# Reading a minibinder interface on a plant phosphoribohydrolase

The target is cytokinin riboside 5'-monophosphate phosphoribohydrolase from flowering plants (Mesangiospermae), possibly just one domain of it: MYSCSDFLNAEAGGYGTLEELLEAITWAQLGIHNKPVGLLNIDGYYNCLLSFIDKAVEEGFIDPAARNIIISAQTSHELLSKLEVCTWTT

The starting design is a 92-residue minibinder: DKELVKRAIKEAKKARRFAEFFADLMEEARRKGSMSEDEIEEDIDIFIAYPRVQIRILSRLAKEFDSEELRREVERLKEALEDAKERLFKKQ

In silico complex, binder last:
């Protein structure tokens, strides 16, 4: 389960970050929760992962609603801002 | 709870199709020579992670709700993932 503070540390994790993100998508697919997940994408480091996820959505393996829980930005300040707005609206 | 288990069974079946689809896709890329073996190996790690996560979560739900049907579907998913890994990590 992700929180804003947990997200700020996720970009350092390699496969740990990957699996945490995919777990959140899976929970959203099951309808258990749709808590936003923040992804700090410095220098496009996660562009390949995001493209893979988008391909899975295109092919019908991941629901667009579940894909949309991923909130990404290139700076931590911008990302926290997006997550605060998402938290308030949900 | 019965609705969650029904959704979990559907997700397990979808995950099995996912593993088969992407294994076919990577084998096609290898056969056509459109990706190097190094590029395929890097992409496979991303491709394998999603079904692995799904197996972990769905196995937990099968145990939690004592669902024989979900347990059987998770076992089929595990087999499909292992078959996909064997297809993709073996040299031709």
């Amino acid at each position: 389960m992700y929180s804003c503070s947990d997200f700020l540390n996720a970009e350092a994790g390699g496969y740990g970050t990957l699996e945490e993100l995919l777990e959140a998508i899976t929970w959203a697919q099951l309808g258990i929760h749709n808590k936003p997940v923040g992804l700090l994408n410095i220098d496009g480091y996660y562009n390949c992962l995001l493209s893979f996820i988008d391909k899975a959505v295109e092919e019908g393996f991941i629901d667009p609603a579940a894909r949309n829980i991923i909130i990404s930005a290139q700076t931590s300040h911008e990302l926290l801002s997006k997550l605060e707005v998402c938290t308030w609206t949900t | 709870d019965k609705e969650l288990v029904k959704r979990a069974i559907k997700e397990a079946k979808k995950a099995r199709r996912f593993a088969e689809f992407f294994a076919d896709l990577m084998e096609e890329a290898r056969r056509k020579g459109s990706m190097s073996e190094d590029e395929i190996e890097e992409d496979i790690d991303i491709f394998i992670a999603y079904p692995r996560v799904q197996i972990r979560i769905l196995s937990r739900l099968a145990k939690e709700f004592d669902s024989e049907e979900l347990r059987r579907e998770v076992e089929r998913l595990k087999e499909a993932l292992e078959d996909a890994k064997e297809r993709l990590f073996k040299k031709q």

The site is mostly helical. It includes the target's Leu18 to Leu30, with acidic Glu19 and Glu23 among greasy side chains, and Cys48 to Glu59, followed by a loop bearing Phe61 and Ile62. The binder faces it with helices 1 and 2.

All structures and outcomes here come from computation, and none has been checked by experiment. Each candidate is compared with the template, the best design so far, which is initially the starting design.

## Candidate 1

What does Ala8→Tyr + Glu11→Phe do in helix 1?

The predicted effect is neutral. Tyr8 rests against the target's Leu30, which alanine only grazes, and Phe11 adds the target's Thr26 to the Gln29 and Leu30 that glutamate reaches. Nearby, binder Leu4 and Arg7 lose packing, perhaps cancelling the gain. The template stays.

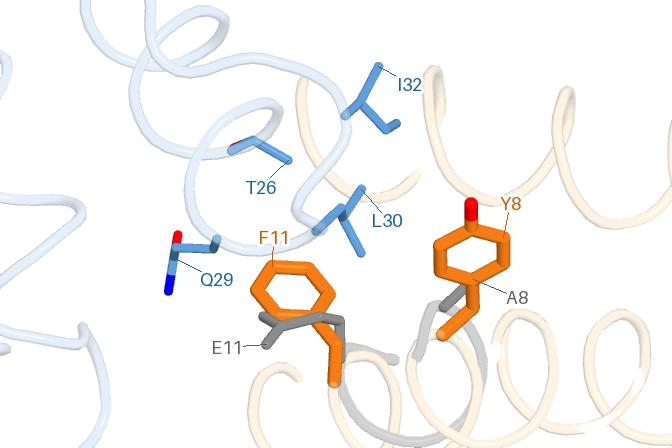
Glu11→Phe + Ala8→Tyr near target Thr26, Gln29, Leu30 and Ile32, with old side chains gray, new ones orange and target residues blue. Throughout, dashed lines are the polar contacts of just the one model drawn; the text goes by what most predictions agree on, which may be fewer bonds.

## Candidate 2

How does Lys14→Phe + Ile46→Met fare?

It is expected to hurt badly. In the template, Lys14 lies against the target's Phe61, and Ile46 against its Leu49 and Phe52. The candidate has no reliably predicted pose, so contacts cannot show which substitution is responsible.

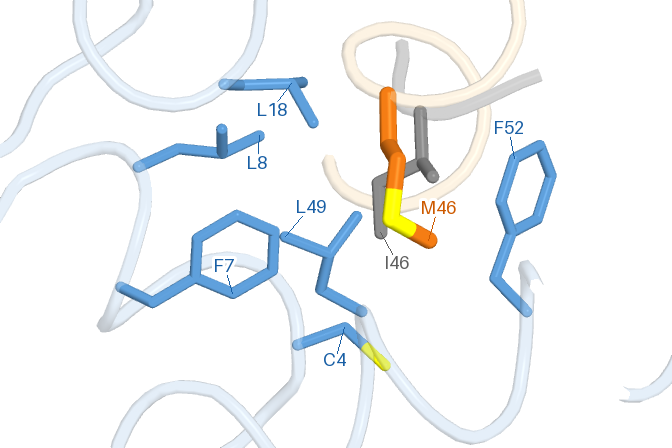
Ile46→Met among target Cys4, Phe7, Leu8, Leu18, Leu49 and Phe52.

## Candidate 3

What follows from Phe21→Ile + Arg56→His?

This candidate is inferior by the score. Phe21 covers the target's Glu59 and Phe61, whereas isoleucine only brushes Phe61. Shorter, mostly uncharged His56 gives up arginine's salt bridge to the target's Glu19. Either loss could matter.

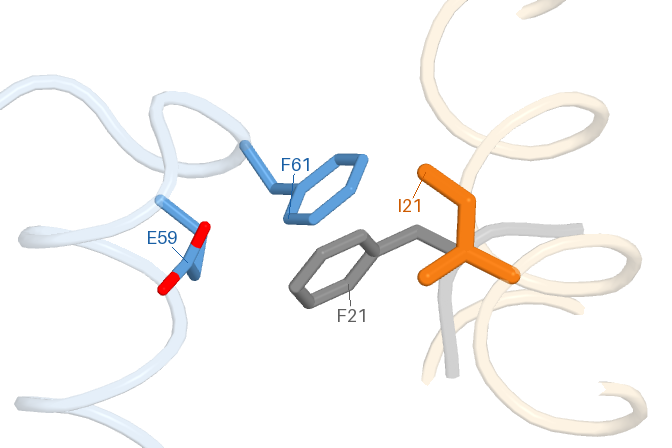
Phe21→Ile beside target Glu59 and Phe61.

## Candidate 4

Does Glu11→Asn + Arg17→Ala change the prediction?

Hardly, and the template stands. Asn11 only skims the target's Gln29 and Leu30, where glutamate packs, while Ala17 sits more closely on the target's Phe61 than arginine does. Together with candidate 1, this suggests that position 11 is permissive.

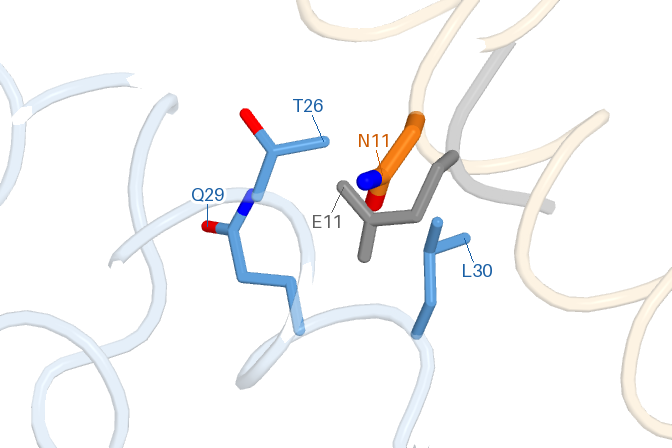
Glu11→Asn near target Thr26, Gln29 and Leu30.

## Candidate 5

What happens with Phe21→Trp + Tyr50→Leu?

The score is about level, leaving the template in place. Trp21 retains the target's Glu59 and Phe61 and adds Lys55, but neighboring binder Phe22 loses its packing. Leu50 keeps the target's Leu22 and lets go of Ile62. The larger ring at 21 seems to redistribute contact without improving it.

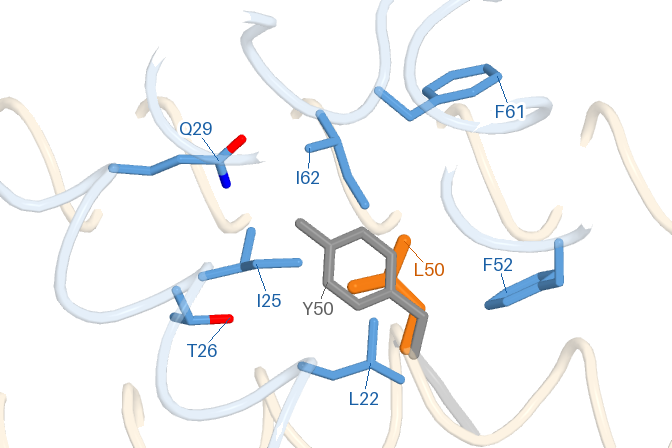
Tyr50→Leu amid target Leu22, Ile25, Thr26, Gln29, Phe52, Phe61 and Ile62.

## Candidate 6

What is the effect of Phe22→Glu + Val53→Arg?

The predicted effect is strongly negative. Of the target's Phe52, Lys55 and Phe61, Glu22 retains only Phe52, setting a charge against an aromatic surface. Arg53 forms salt bridges with the target's Glu19 and Glu23, but valine's packing on target Leu22 disappears, as does binder Arg56's bridge. New ion pairs apparently do not repay these losses.

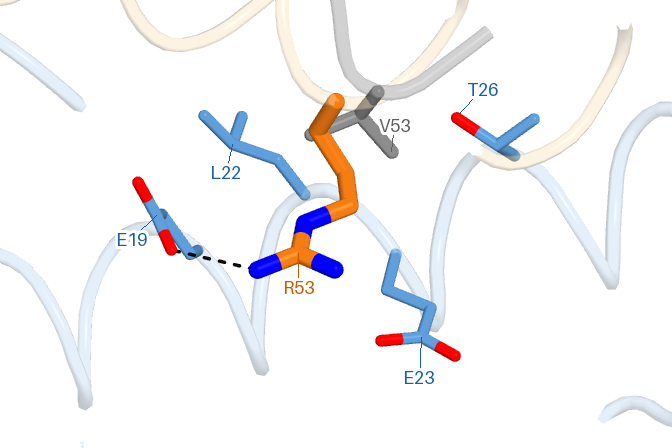
Val53→Arg facing target Glu19, Leu22, Glu23 and Thr26.

## Candidate 7

How does Ile57→Leu + Leu58→Met compare in helix 2?

It is expected to make little difference and is not kept. Leu57 meets the same target residues as isoleucine: Glu23, Thr26 and Trp27. Met58 has a lighter hold than leucine on the target's Leu30. This patch appears to tolerate similar hydrophobic side chains.

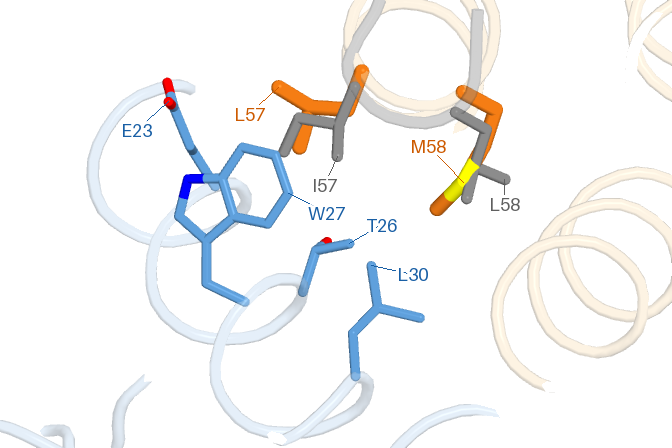
Ile57→Leu + Leu58→Met by target Glu23, Thr26, Trp27 and Leu30.

## Candidate 8

Where does Phe21→Met + Phe47→Leu leave the design?

It comes out inferior by the score. Met21 keeps the target's Phe61 but misses Glu59, and Leu47 still meets the target's Phe52. Binder Phe22 also loses packing. Flat rings may cover this aromatic surface better than aliphatic chains, though the two substitutions cannot be separated.

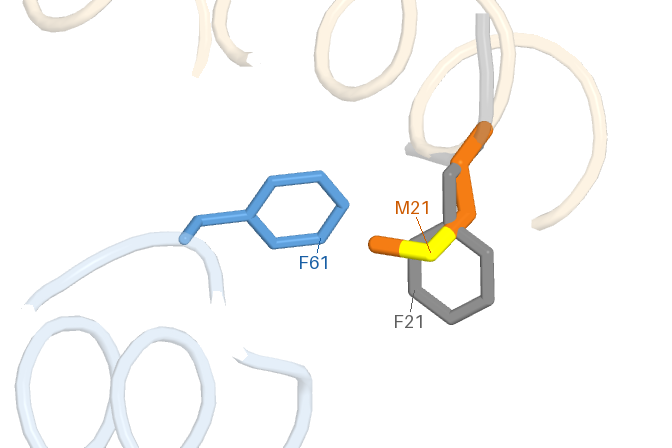
Phe21→Met near target Phe61, with the old binder superimposed on the new pose.

## Candidate 9

What comes of Phe18→Tyr + Gln54→Asn?

No real change is predicted, so the template remains. Tyr18 preserves the ring's packing on the target's Phe52 and Phe61, suggesting there is room for a hydroxyl. Asn54, like glutamine, makes only glancing contact with the target's Thr26.

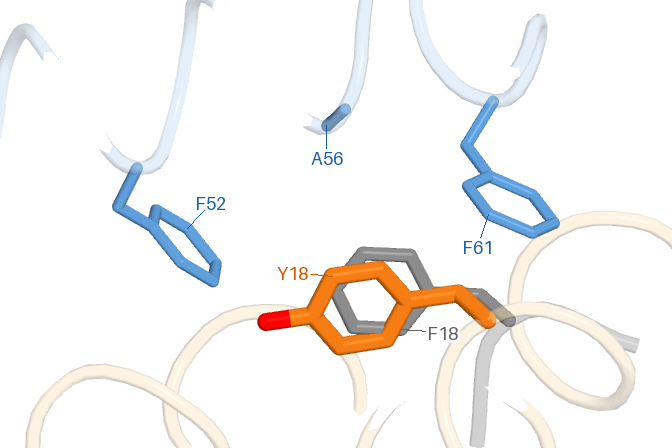
Phe18→Tyr against target Phe52, Ala56 and Phe61.

## Candidate 10

How does Phe21→Trp + Tyr50→Phe perform?

It roughly ties with the template, which is retained. Phe50 adds the target's Phe52 to tyrosine's partners, Leu22 and Ile62. Trp21 again reaches the target's Lys55 while binder Phe22 again loses its contacts, hinting that these neighbors compete for one surface.

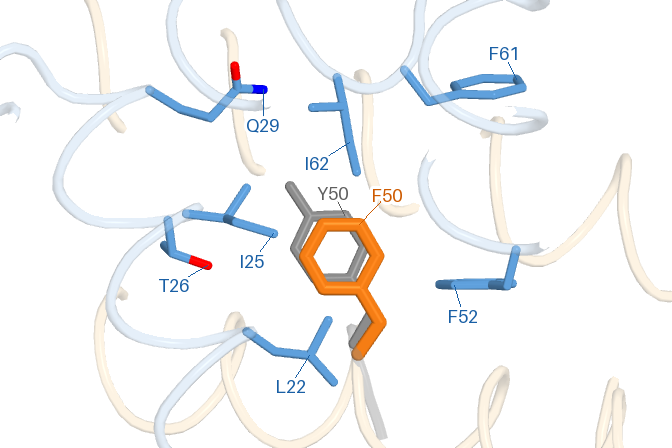
Tyr50→Phe amid target Leu22, Ile25, Thr26, Gln29, Phe52, Phe61 and Ile62.

## Candidate 11

What does Asp1→Ser + Leu25→Tyr do?

The pair is expected to help and enters the template. Leu25 has no lasting target contact, but the longer tyrosine reaches from helix 1 to the target's Lys55, whose hydrocarbon stem suits a ring. Position 1 stays off the interface. Tyr25 is the likelier contributor, although it is not tested alone.

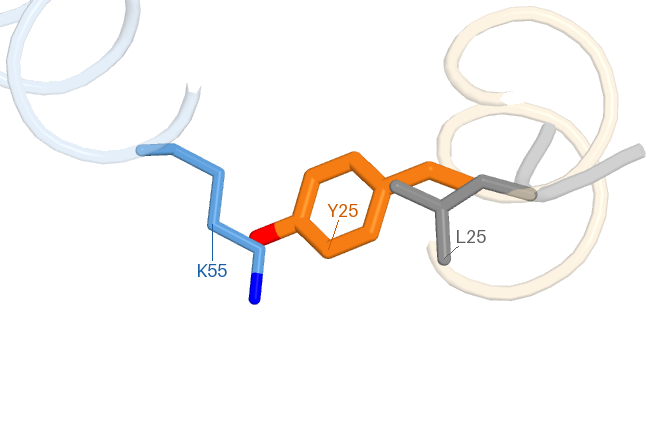
Leu25→Tyr next to target Lys55.

## Candidate 12

What follows from Glu42→Ala + Asp43→Asn in helix 2?

The predicted effect is positive, and both substitutions are carried forward. Position 42 still packs against the target's Cys48, and 43 still grazes its Cys48 and Phe52. Binder Phe18 gains the target's Ala56. These contacts explain little, but shedding negative charge beside a nonpolar patch on an acidic target may be favorable.

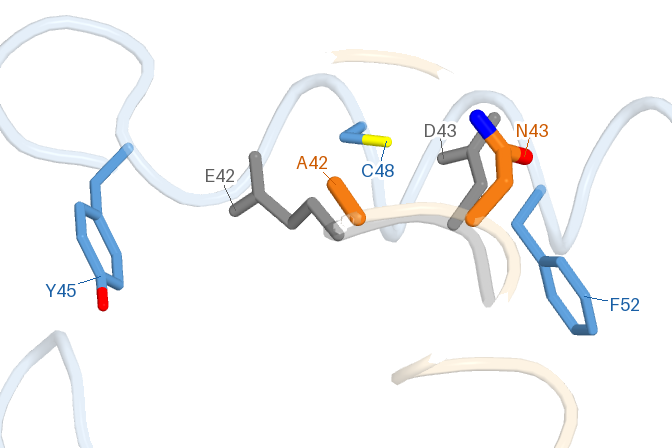
Glu42→Ala + Asp43→Asn near target Tyr45, Cys48 and Phe52.

## Candidate 13

How does Phe21→Arg + Phe47→Trp fare?

It is expected to hurt. Arg21 makes a salt bridge with the target's Glu59 and still touches Phe61, while Trp47 stays on the target's Phe52. Yet binder Phe18 loses target Ala56, and binder Phe22 loses target Phe52. Disturbed aromatic packing may outweigh the added ion pair.

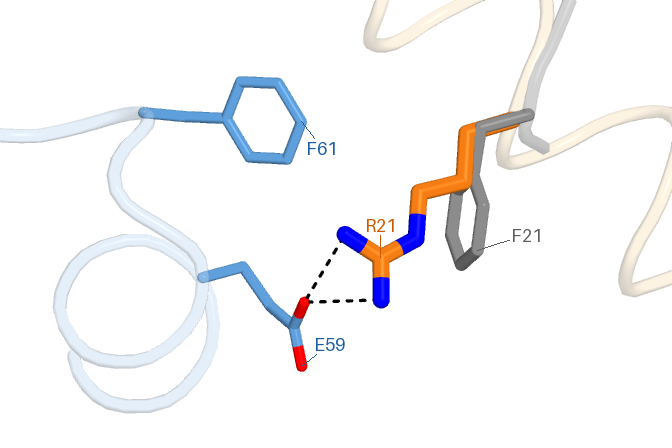
Phe21→Arg by target Glu59 and Phe61, with the old binder overlaid on the new pose.

## Candidate 14

What happens with Phe18→Ile + Ala49→Trp?

The result is far inferior by the score. Ile18 keeps the target's Phe52 and Phe61 but not Ala56. Trp49 adds the target's Tyr15 to alanine's partner, Leu18, while binder Ala42, Phe47 and Leu58 all lose packing. The bulky indole may be levering helix 2 out of place.

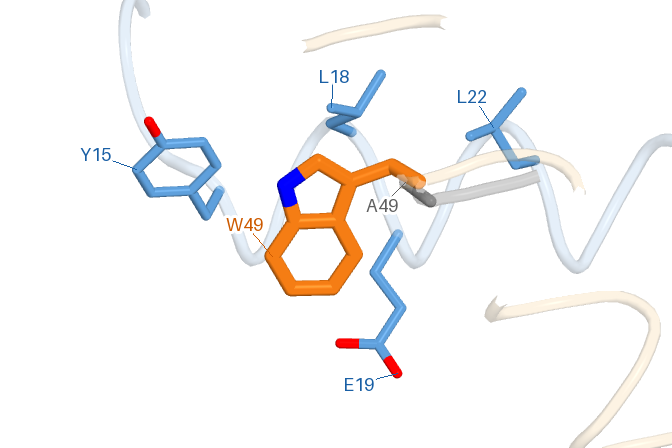
Ala49→Trp among target Tyr15, Leu18, Glu19 and Leu22.

## Candidate 15

What is the effect of Ala8→Leu + Phe21→Leu?

The predicted effect is negative. Leu8 packs on the target's Leu30 more fully than alanine, whereas Leu21 holds the target's Phe61 but drops Glu59. Since a larger residue at 8 is tolerated in candidate 1, the missing ring at 21 is the stronger suspect.

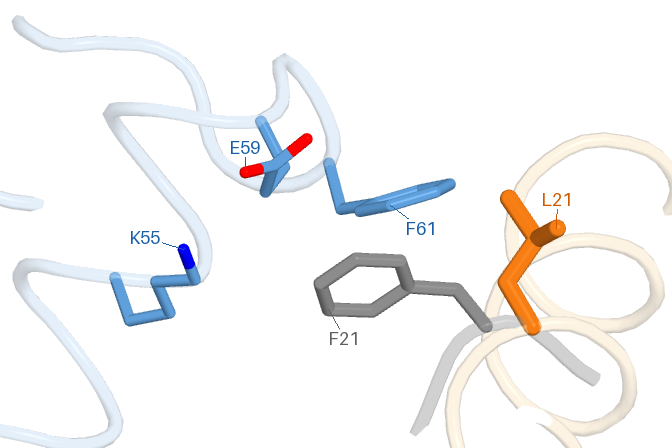
Phe21→Leu near target Lys55, Glu59 and Phe61.

## Candidate 16

How does Phe18→Ile + Phe47→Ile compare?

It is inferior by the score. Both isoleucines still touch the target's Phe52, but Ile18 no longer reaches its Ala56, and binder Tyr50 loses target Ile62. Short, branched side chains probably fill this region less well than rings. The drop is milder than in candidate 14, consistent with Trp49 adding a penalty there.

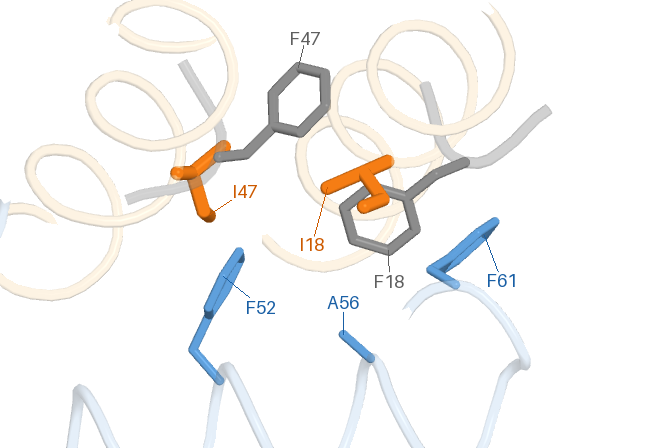
Phe18→Ile + Phe47→Ile around target Phe52, Ala56 and Phe61.

## Candidate 17

What comes of Tyr50→Phe + Pro51→Lys?

This candidate is superior by the score and becomes the template. Phe50 keeps the target's Leu22, Phe52 and Ile62 and adds Ile25, a greasy setting suited to a ring without a hydroxyl. Position 51 has no stable target contact either way, but removing proline may steady helix 2. Phe50 brings no net gain alongside Trp21 in candidate 10, so it cannot take sole credit.

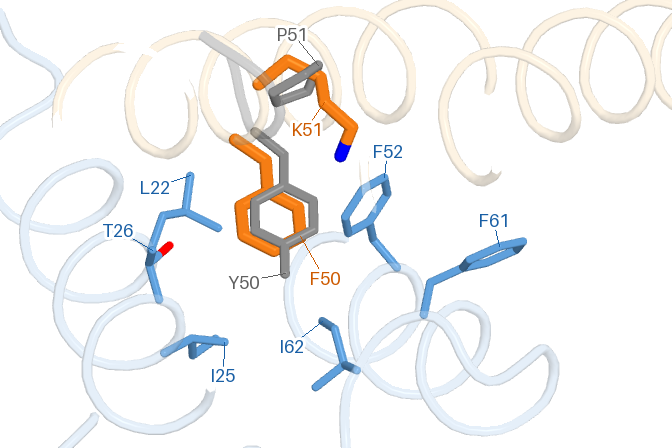
Tyr50→Phe + Pro51→Lys near target Leu22, Ile25, Thr26, Phe52, Phe61 and Ile62.

## Candidate 18

What does Asp38→Val + Phe47→Pro do?

It is expected to hurt severely. In the template, Asp38 hydrogen-bonds to the backbone of the target's Cys4 and Ser5 and to Ser5 itself. Valine cannot make these bonds and loses contact. Pro47 still touches the target's Phe52, but it removes a ring and may distort helix 2.

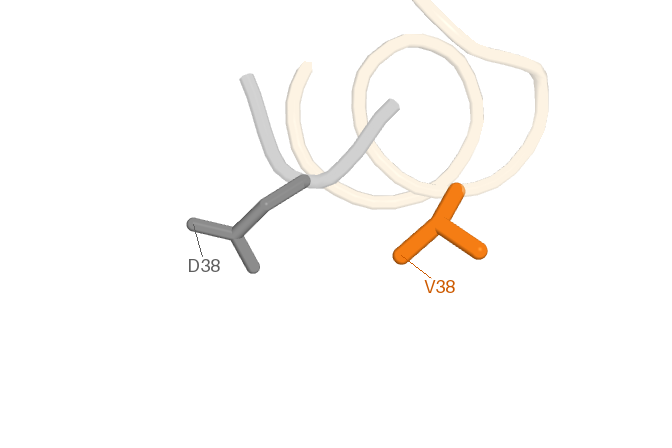
Asp38→Val with the old binder superimposed on the new pose and no target residue close enough to draw.

## What the target asks of a binder

The best design is candidate 17, carrying Asp1→Ser + Leu25→Tyr + Glu42→Ala + Asp43→Asn + Tyr50→Phe + Pro51→Lys. It is far superior to the start by the score, and its interface is predicted with confidence.

Its sequence is: SKELVKRAIKEAKKARRFAEFFADYMEEARRKGSMSEDEIEANIDIFIAFKRVQIRILSRLAKEFDSEELRREVERLKEALEDAKERLFKKQ

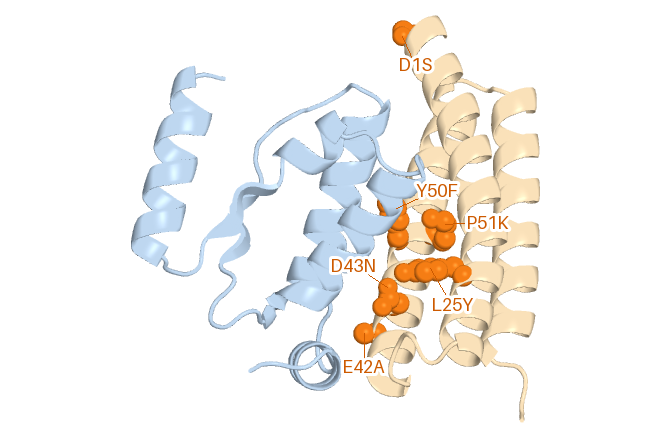
The final complex, with the target pale blue, the binder pale orange and side chains that differ from the start as orange spheres.

The predictions favor an aromatic cluster around the target's Phe52 and Phe61: Phe or Tyr at binder position 18, Phe or Trp at 21, and Phe at 22, 47 and 50, with Tyr25 extending to the target's Lys55. Along helix 2 they favor hydrophobic Ile46, small Ala49, compact Val53 and Ile or Leu at 57, covering the target's Leu18, Leu22 and Trp27.

Polar contacts in the favored design include binder Asp38 with the target's Cys4 and Ser5, Arg56 with its Glu19, Lys14 with its Asp63, and Arg7 with its Leu30 backbone. Neutral residues at binder positions 42 and 43 and Lys in place of Pro at 51 accompany predicted gains, while 8 and 11 appear tolerant.

Because every substitution is tested in a pair, individual preferences remain inferences. With that caution, the predictions argue against removing the rings at 18, 21, 22 or 47, putting bulk at 49, adding proline to helix 2, or trading hydrophobic packing for salt bridges.